Researcher: What is the target, and where does the binder sit?

Modeller: It is a PadR family transcriptional regulator from the PVC group of bacteria, possibly just one domain. The site is mostly helical, with hydrophobic side chains bordered by charged ones. All structures and binding outcomes here are computed, not measured.

Researcher: The target sequence is: MPKIADCPCTGATLNKLVQPALLATLARGPMCGYRIAENLARLPIVKGERPDTTGLYRTLRSMEKRGLVVSKWAQSKVGPNRRLYRLTPAGTACLERWVQTLLDYHRAIADLLAKTRSACARLRPSRRRGTNDARVQSGGSALHRSRSRSGDGNASGGLPGQ

The starting binder, a 77-residue minibinder, is: MPRLSPRERRILRDLIEEIEDLIDMTSDIEEIVVGYARHRGGPGAEEFIRRVERLSRSLIEELKEFKREVKEILRES

Computed backbone of the complex, before any changes:
Amino acid sequence: MPKIADCPCTGATLNKLVQPALLATLARGPMCGYRIAENLARLPIVKGERPDTTGLYRTLRSMEKRGLVVSKWAQSKVGPNRRLYRLTPAGTACLERWVQTLLDYHRAIADLLAKTRSACARLRPSRRRGTNDARVQSGGSALHRSRSRSGDGNASGGLPGQ
Amino acid sequence: MPRLSPRERRILRDLIEEIEDLIDMTSDIEEIVVGYARHRGGPGAEEFIRRVERLSRSLIEELKEFKREVKEILRES
């Protein structure tokens, strides 16, 4: 399957979350471009800024050319006709692959946190080590046992691994 | 405790910015995944959503605490 600039399922570059967010928005039902823009503006990465209208429509056109969405003119009850976009079956499959990629990113972030926090713990002055059992971590060593869950519940257990 | 070199201090400042970016990315990943799962529905969707929300909340809180720890190292050095 051809890729747009990078594999869409890799999430690289400035577009890393816009495409899966667009796909997830359209999974909720057909909608016009301004509704799509409103949904995208809620994401923290796009926080407070509206997507550039030209850029949004350029992205939608690219996705339509790739068969991920389709659009049709629809008669509006209260104004000029507007173009409604909807997800195709190929777009749904792409979104499902993105969901898996996003879950992998979540795990990678957790693993990176555990490793980096362990490395940084060696830079801190010692505090009450061992007093509350080594699993506590404020500084990340013992609690890391990671407090909120002793961790290893989500665990992704090897995460503290360094 | 060893003193931090100017380079090490810069690395830690850069780390704080990366932690902030990871918090934002975690929040966006959660919203996208939960939004899809809520739309798709089906058996187990609510349980999956709760699990993702719990994992994301826990990760964000750990990232925030780590950010505070790094800031404290910088202040103490």

Its two helices lie against the target. How does the first trial, swapping glycine 35 to threonine and phenylalanine 66 to histidine, affect binding?

Modeller: Predicted binding improves, making this the baseline, the best design so far. On the binder's first helix, Thr35 reaches target Ala24 and Arg28, where glycine had no steady contact. On the second, His66 keeps phenylalanine's packing against target Leu113, Thr116, Arg117 and Cys120, and adds a hydrogen bond to Thr116. Binder Glu31 also gains a salt bridge to target Arg28. Either swap, or both, could be responsible.

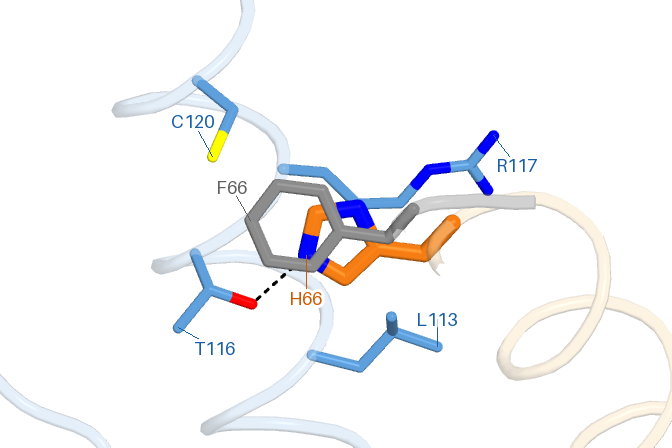
Phenylalanine 66 to histidine beside target Leu113, Thr116, Arg117 and Cys120, with the old side chain gray, the new one orange and the target blue. Here and below, any dashes link polar atoms that lie close in one sampled model; a bond that most other predictions lack is treated as absent in the text.

Researcher: Is leucine 15 to phenylalanine, on the first helix, tolerated?

Modeller: Yes, with predicted affinity about unchanged. Leucine only grazes target Cys120, while the ring rests on Thr116. The pose shifts and binder Ile73 loses target Leu123, perhaps offsetting that gain. The baseline stands.

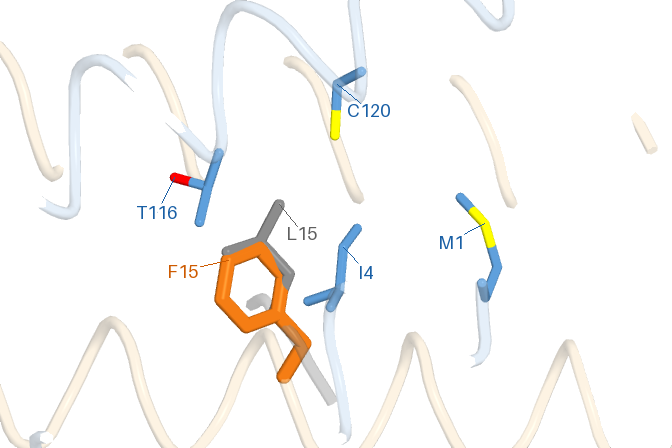
Leucine 15 to phenylalanine near target Thr116 and Cys120.

Researcher: Is leucine 15 to valine likely to hurt the interaction?

Modeller: Yes, the prediction is worse. Valine makes no steady contact, the pose moves, and binder His66 loses its hydrogen bond to target Thr116. Leucine's length may help seat the helices.

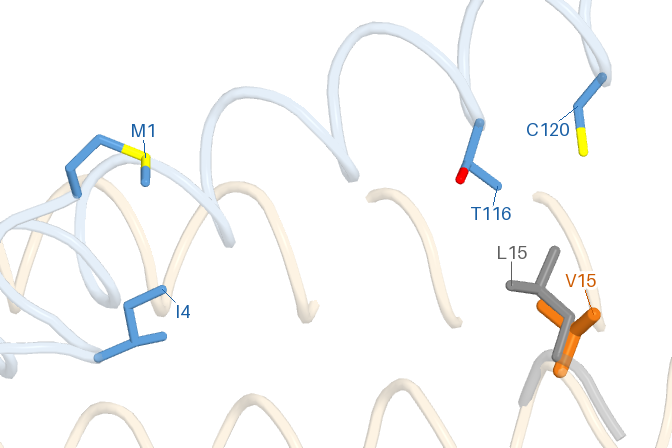
Leucine 15 to valine near target Thr116 and Cys120.

Researcher: Can leucine 63 to valine, on the second helix, out-bind the baseline?

Modeller: No, it is predicted to fall short. Both residues touch target Leu113, but binder Glu62 now loses that same partner, and binder Glu31 loses its salt bridge. Valine, shorter and less suited to helices, probably supports this patch less well.

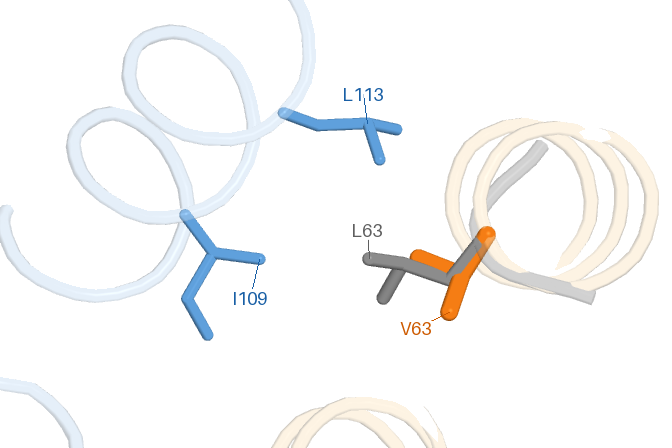
Leucine 63 to valine beside target Ile109 and Leu113.

Researcher: Do leucine 12 to tyrosine and aspartate 28 to methionine strengthen or weaken binding?

Modeller: Neither; predicted binding stays about the same. Tyr12, like leucine, only brushes target Cys120 and Leu123. Met28 gives up aspartate's hydrogen bond to the backbone of target Ile45 but packs against Leu17 and Leu43, which may compensate. Neither swap is kept.

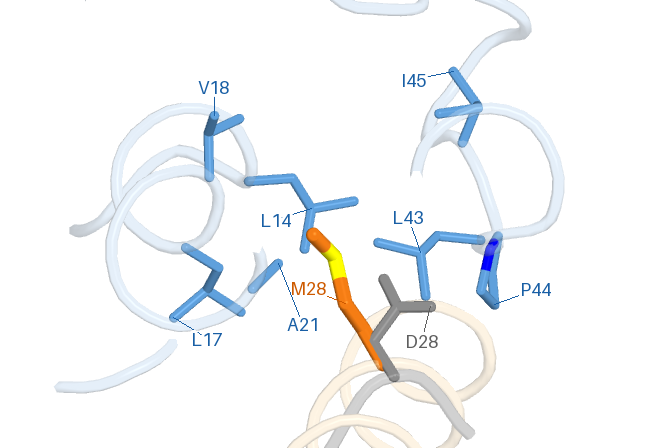
Aspartate 28 to methionine near target Leu17, Leu43 and Ile45.

Researcher: What is the effect of isoleucine 11 to glutamate with aspartate 28 to proline?

Modeller: Predicted binding suffers badly. Glu11 just reaches target Met1, where isoleucine had no steady contact. Pro28 touches target Pro44 but abandons Leu43 and Ile45. The methionine variant also lacked the Ile45 hydrogen bond, so proline distorting the helix is a likelier cause, though Glu11 may contribute.

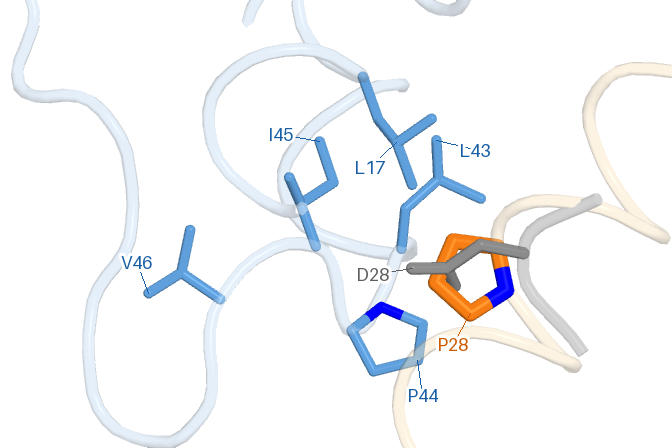
Aspartate 28 to proline beside target Leu43, Pro44 and Ile45.

Researcher: Are leucine 15 to tryptophan and serine 56 to tyrosine tolerated together?

Modeller: No, predicted affinity drops. Trp15 reaches target Thr116. Tyr56 trades serine's hydrogen bond with target His106 for one to the Leu102 backbone, and packs against Leu103 and His106. Yet the pose shifts, and binder Ile29 and Ile73 lose contacts. One or both rings may be too bulky.

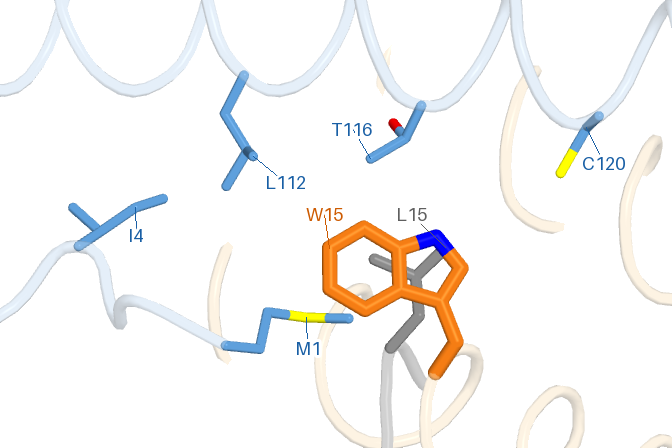
Leucine 15 to tryptophan near target Leu112, Thr116 and Cys120.

Researcher: Is glutamate 62 to tryptophan likely to hurt?

Modeller: Yes, severely, in the prediction. Tryptophan keeps glutamate's contact with target Leu113 and adds Gly158 and Leu159, while binder Ile73 and Glu76 lose packing. The new partners lie in a probably flexible tail and may offer little, but the contacts don't explain so large a drop.

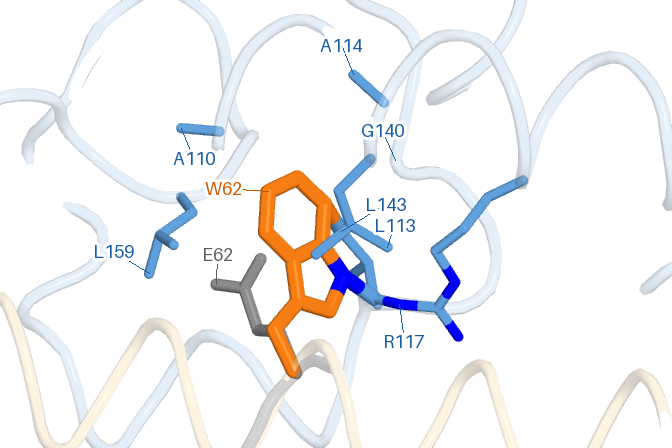
Glutamate 62 to tryptophan near target Leu113, Arg117 and Leu159, with the old binder laid onto the new pose.

Researcher: Can tyrosine 36 to alanine out-bind the baseline?

Modeller: Yes, it is predicted to, and it becomes the new baseline. On the first helix, tyrosine lay against target Leu95, Glu96 and Val99; alanine keeps only Leu95. Elsewhere, binder Leu15 gains contact with target Thr116. A small, helix-favoring residue may let the binder settle better despite touching less here.

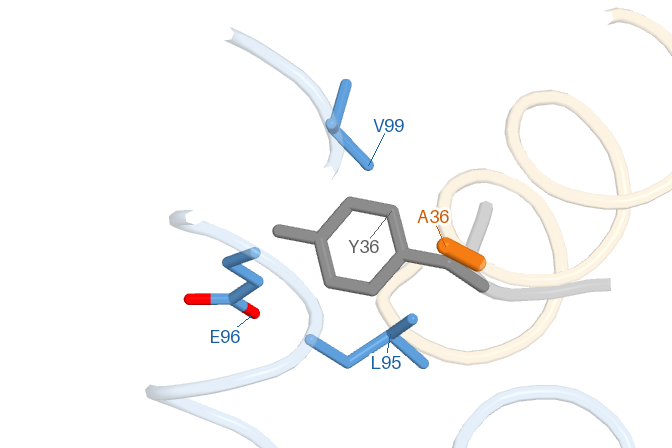
Tyrosine 36 to alanine beside target Leu95, Glu96 and Val99.

Researcher: Do glutamate 62 to valine and glutamate 69 to arginine strengthen or weaken binding?

Modeller: They are predicted to weaken it greatly, and no reliable pose emerges. Before, Glu62 touched target Leu113 and Glu69 formed a salt bridge with target Arg117. Placing a positive charge opposite that arginine plausibly repels it, but the valine could also be responsible.

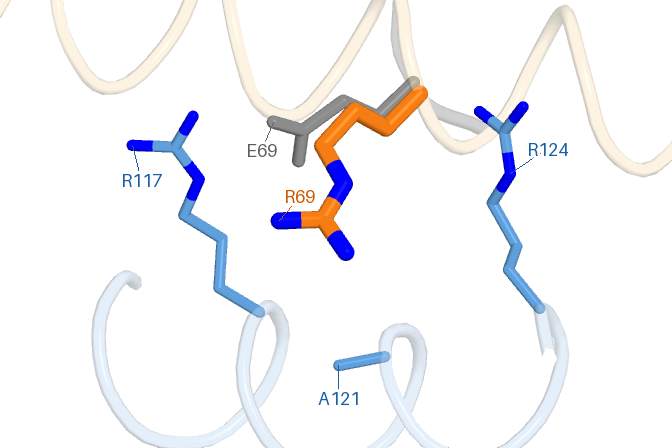
Glutamate 69 to arginine near target Arg117 and Arg124, with the variant laid onto the earlier design's pose.

Researcher: How do isoleucine 32 to leucine and leucine 55 to histidine affect binding?

Modeller: Predicted binding suffers. Leu32 meets the same target residues as isoleucine, Pro20, Ala21 and Leu102, and position 55 still only skims target His106. The pose shifts, and binder Asp24 loses target Ile45. Isoleucine's branching may fit that hydrophobic patch better, but the contacts don't settle which swap matters.

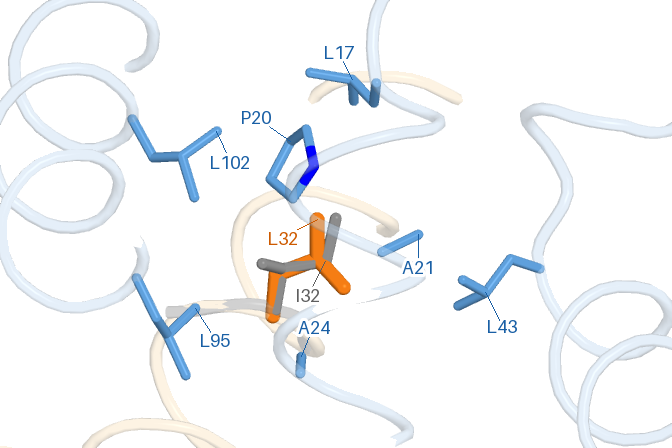
Isoleucine 32 to leucine among target Pro20, Ala21 and Leu102.

Researcher: Is aspartate 14 to glutamine tolerated?

Modeller: Yes, with predicted affinity essentially unchanged. Neither residue steadily touches the target, so removing the charge seems to matter little.

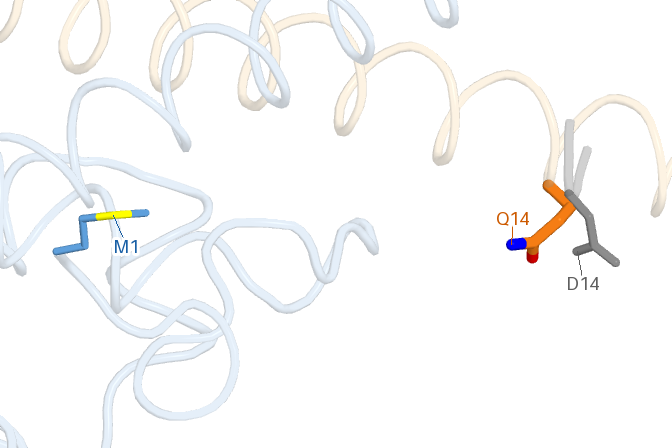
Aspartate 14 to glutamine, shown with target Met1.

Researcher: Are methionine 25 to arginine and aspartate 28 to serine likely to hurt?

Modeller: No, the modelled interaction is about as strong. Arg25 leaves methionine's partner, target Ile109, to touch Ile45 and hydrogen-bond to Tyr105. Ser28 retains the backbone bond to target Ile45 but loses the one to Val46. The pose shifts, and gains seem to balance losses, so the baseline stays.

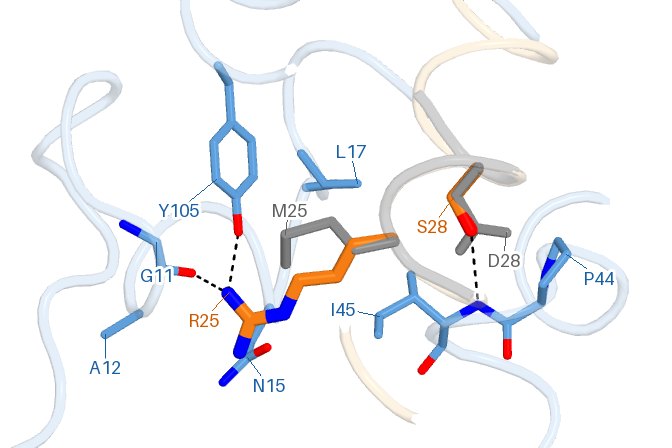
Methionine 25 to arginine and aspartate 28 to serine near target Pro44, Ile45 and Tyr105.

Researcher: Can glutamate 18 to valine with serine 56 to alanine out-bind the baseline?

Modeller: No, the prediction is roughly a tie. Either residue at 18 scarcely touches target Ile4. Alanine cannot make serine's hydrogen bond to target His106, which suggests that bond is dispensable.

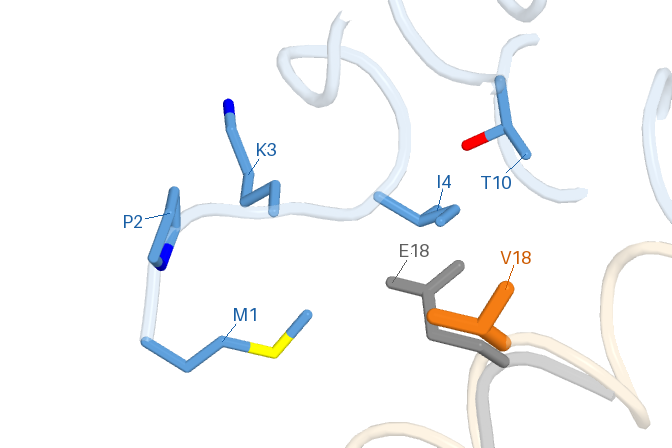
Glutamate 18 to valine near target Ile4.

Researcher: Does aspartate 28 to serine alone strengthen or weaken binding?

Modeller: Neither, by prediction. Serine keeps the packing against target Leu43 and Ile45 and the bond to the Ile45 backbone, dropping the one to Val46. This loop apparently doesn't require a negative charge opposite it.

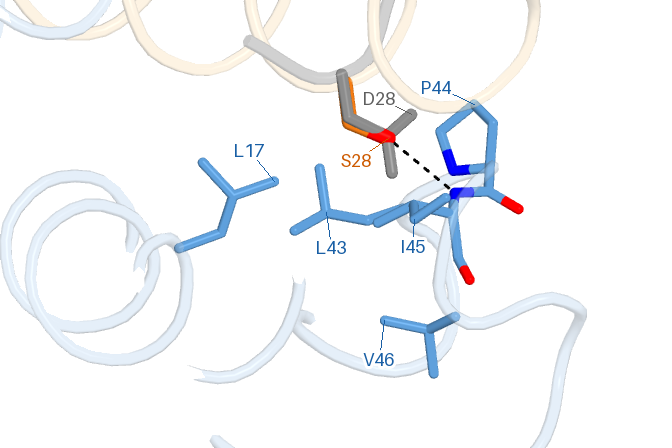
Aspartate 28 to serine beside target Leu43, Ile45 and Val46.

Researcher: What is the effect of aspartate 14 to glutamate with aspartate 24 to glutamate?

Modeller: Predicted binding is about unaltered. Position 14 still has no steady partner, and Glu24 lies against target Pro44 and Ile45 as aspartate did. Both swaps keep the charge, and the extra length seems harmless.

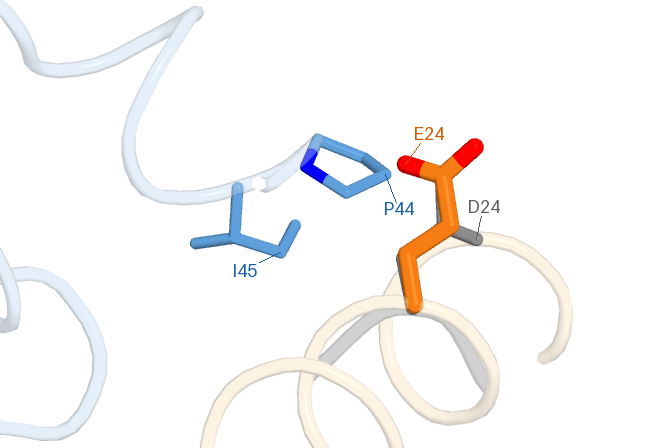
Aspartate 24 to glutamate beside target Pro44 and Ile45.

Researcher: Is arginine 40 to lysine tolerated?

Modeller: Yes, predicted affinity holds about level. Arginine forms a salt bridge with target Glu96, which lysine hardly reaches, and the pose shifts. That bridge, late in the first helix, seems to contribute little.

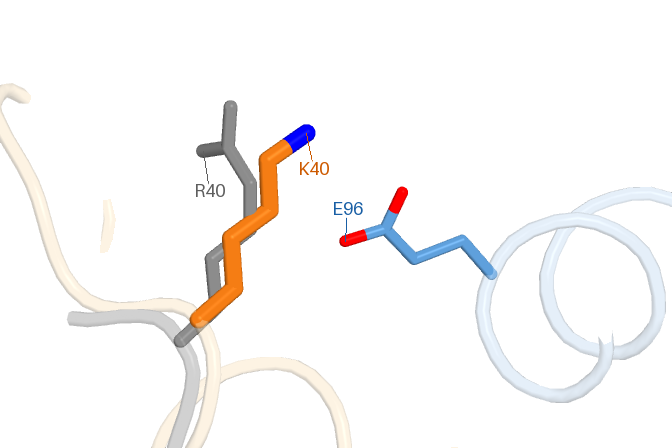
Arginine 40 to lysine near target Glu96, with the old binder laid onto the new pose.

Researcher: Which design is best overall?

Modeller: The one carrying glycine 35 to threonine, phenylalanine 66 to histidine and tyrosine 36 to alanine. It is predicted to bind far better than the start, with a confidently modelled interface.

Its sequence is: MPRLSPRERRILRDLIEEIEDLIDMTSDIEEIVVTAARHRGGPGAEEFIRRVERLSRSLIEELKEHKREVKEILRES

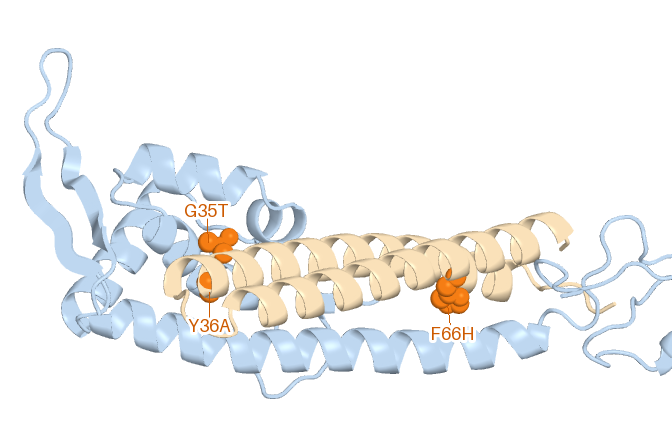
The whole final complex, with the target pale blue, the binder pale orange and side chains that differ from the start as orange spheres.

Researcher: What does this target want from a binder?

Modeller: The predictions favor a hydrophobic core: binder Ile29, Ile32 and Val33 around target Leu102, and binder Leu22, Leu59 and Leu63 along target Ile109 and Leu113. Valine is disfavored at binder positions 15 and 63, and alanine beats tyrosine at 36.

Around that core, they favor binder Thr35 and His66, supported only as a pair, hydrogen-bonding to target Arg28 and Thr116. They also favor keeping binder Glu62 against target Leu113 and binder Glu69 opposite target Arg117. Binder positions 14, 24, 28 and 40 allow some variation.

The predictions argue against tryptophan at 62 and, from paired swaps only, proline at 28, arginine at 69 with valine at 62, leucine at 32 with histidine at 55, and large rings at both 15 and 56.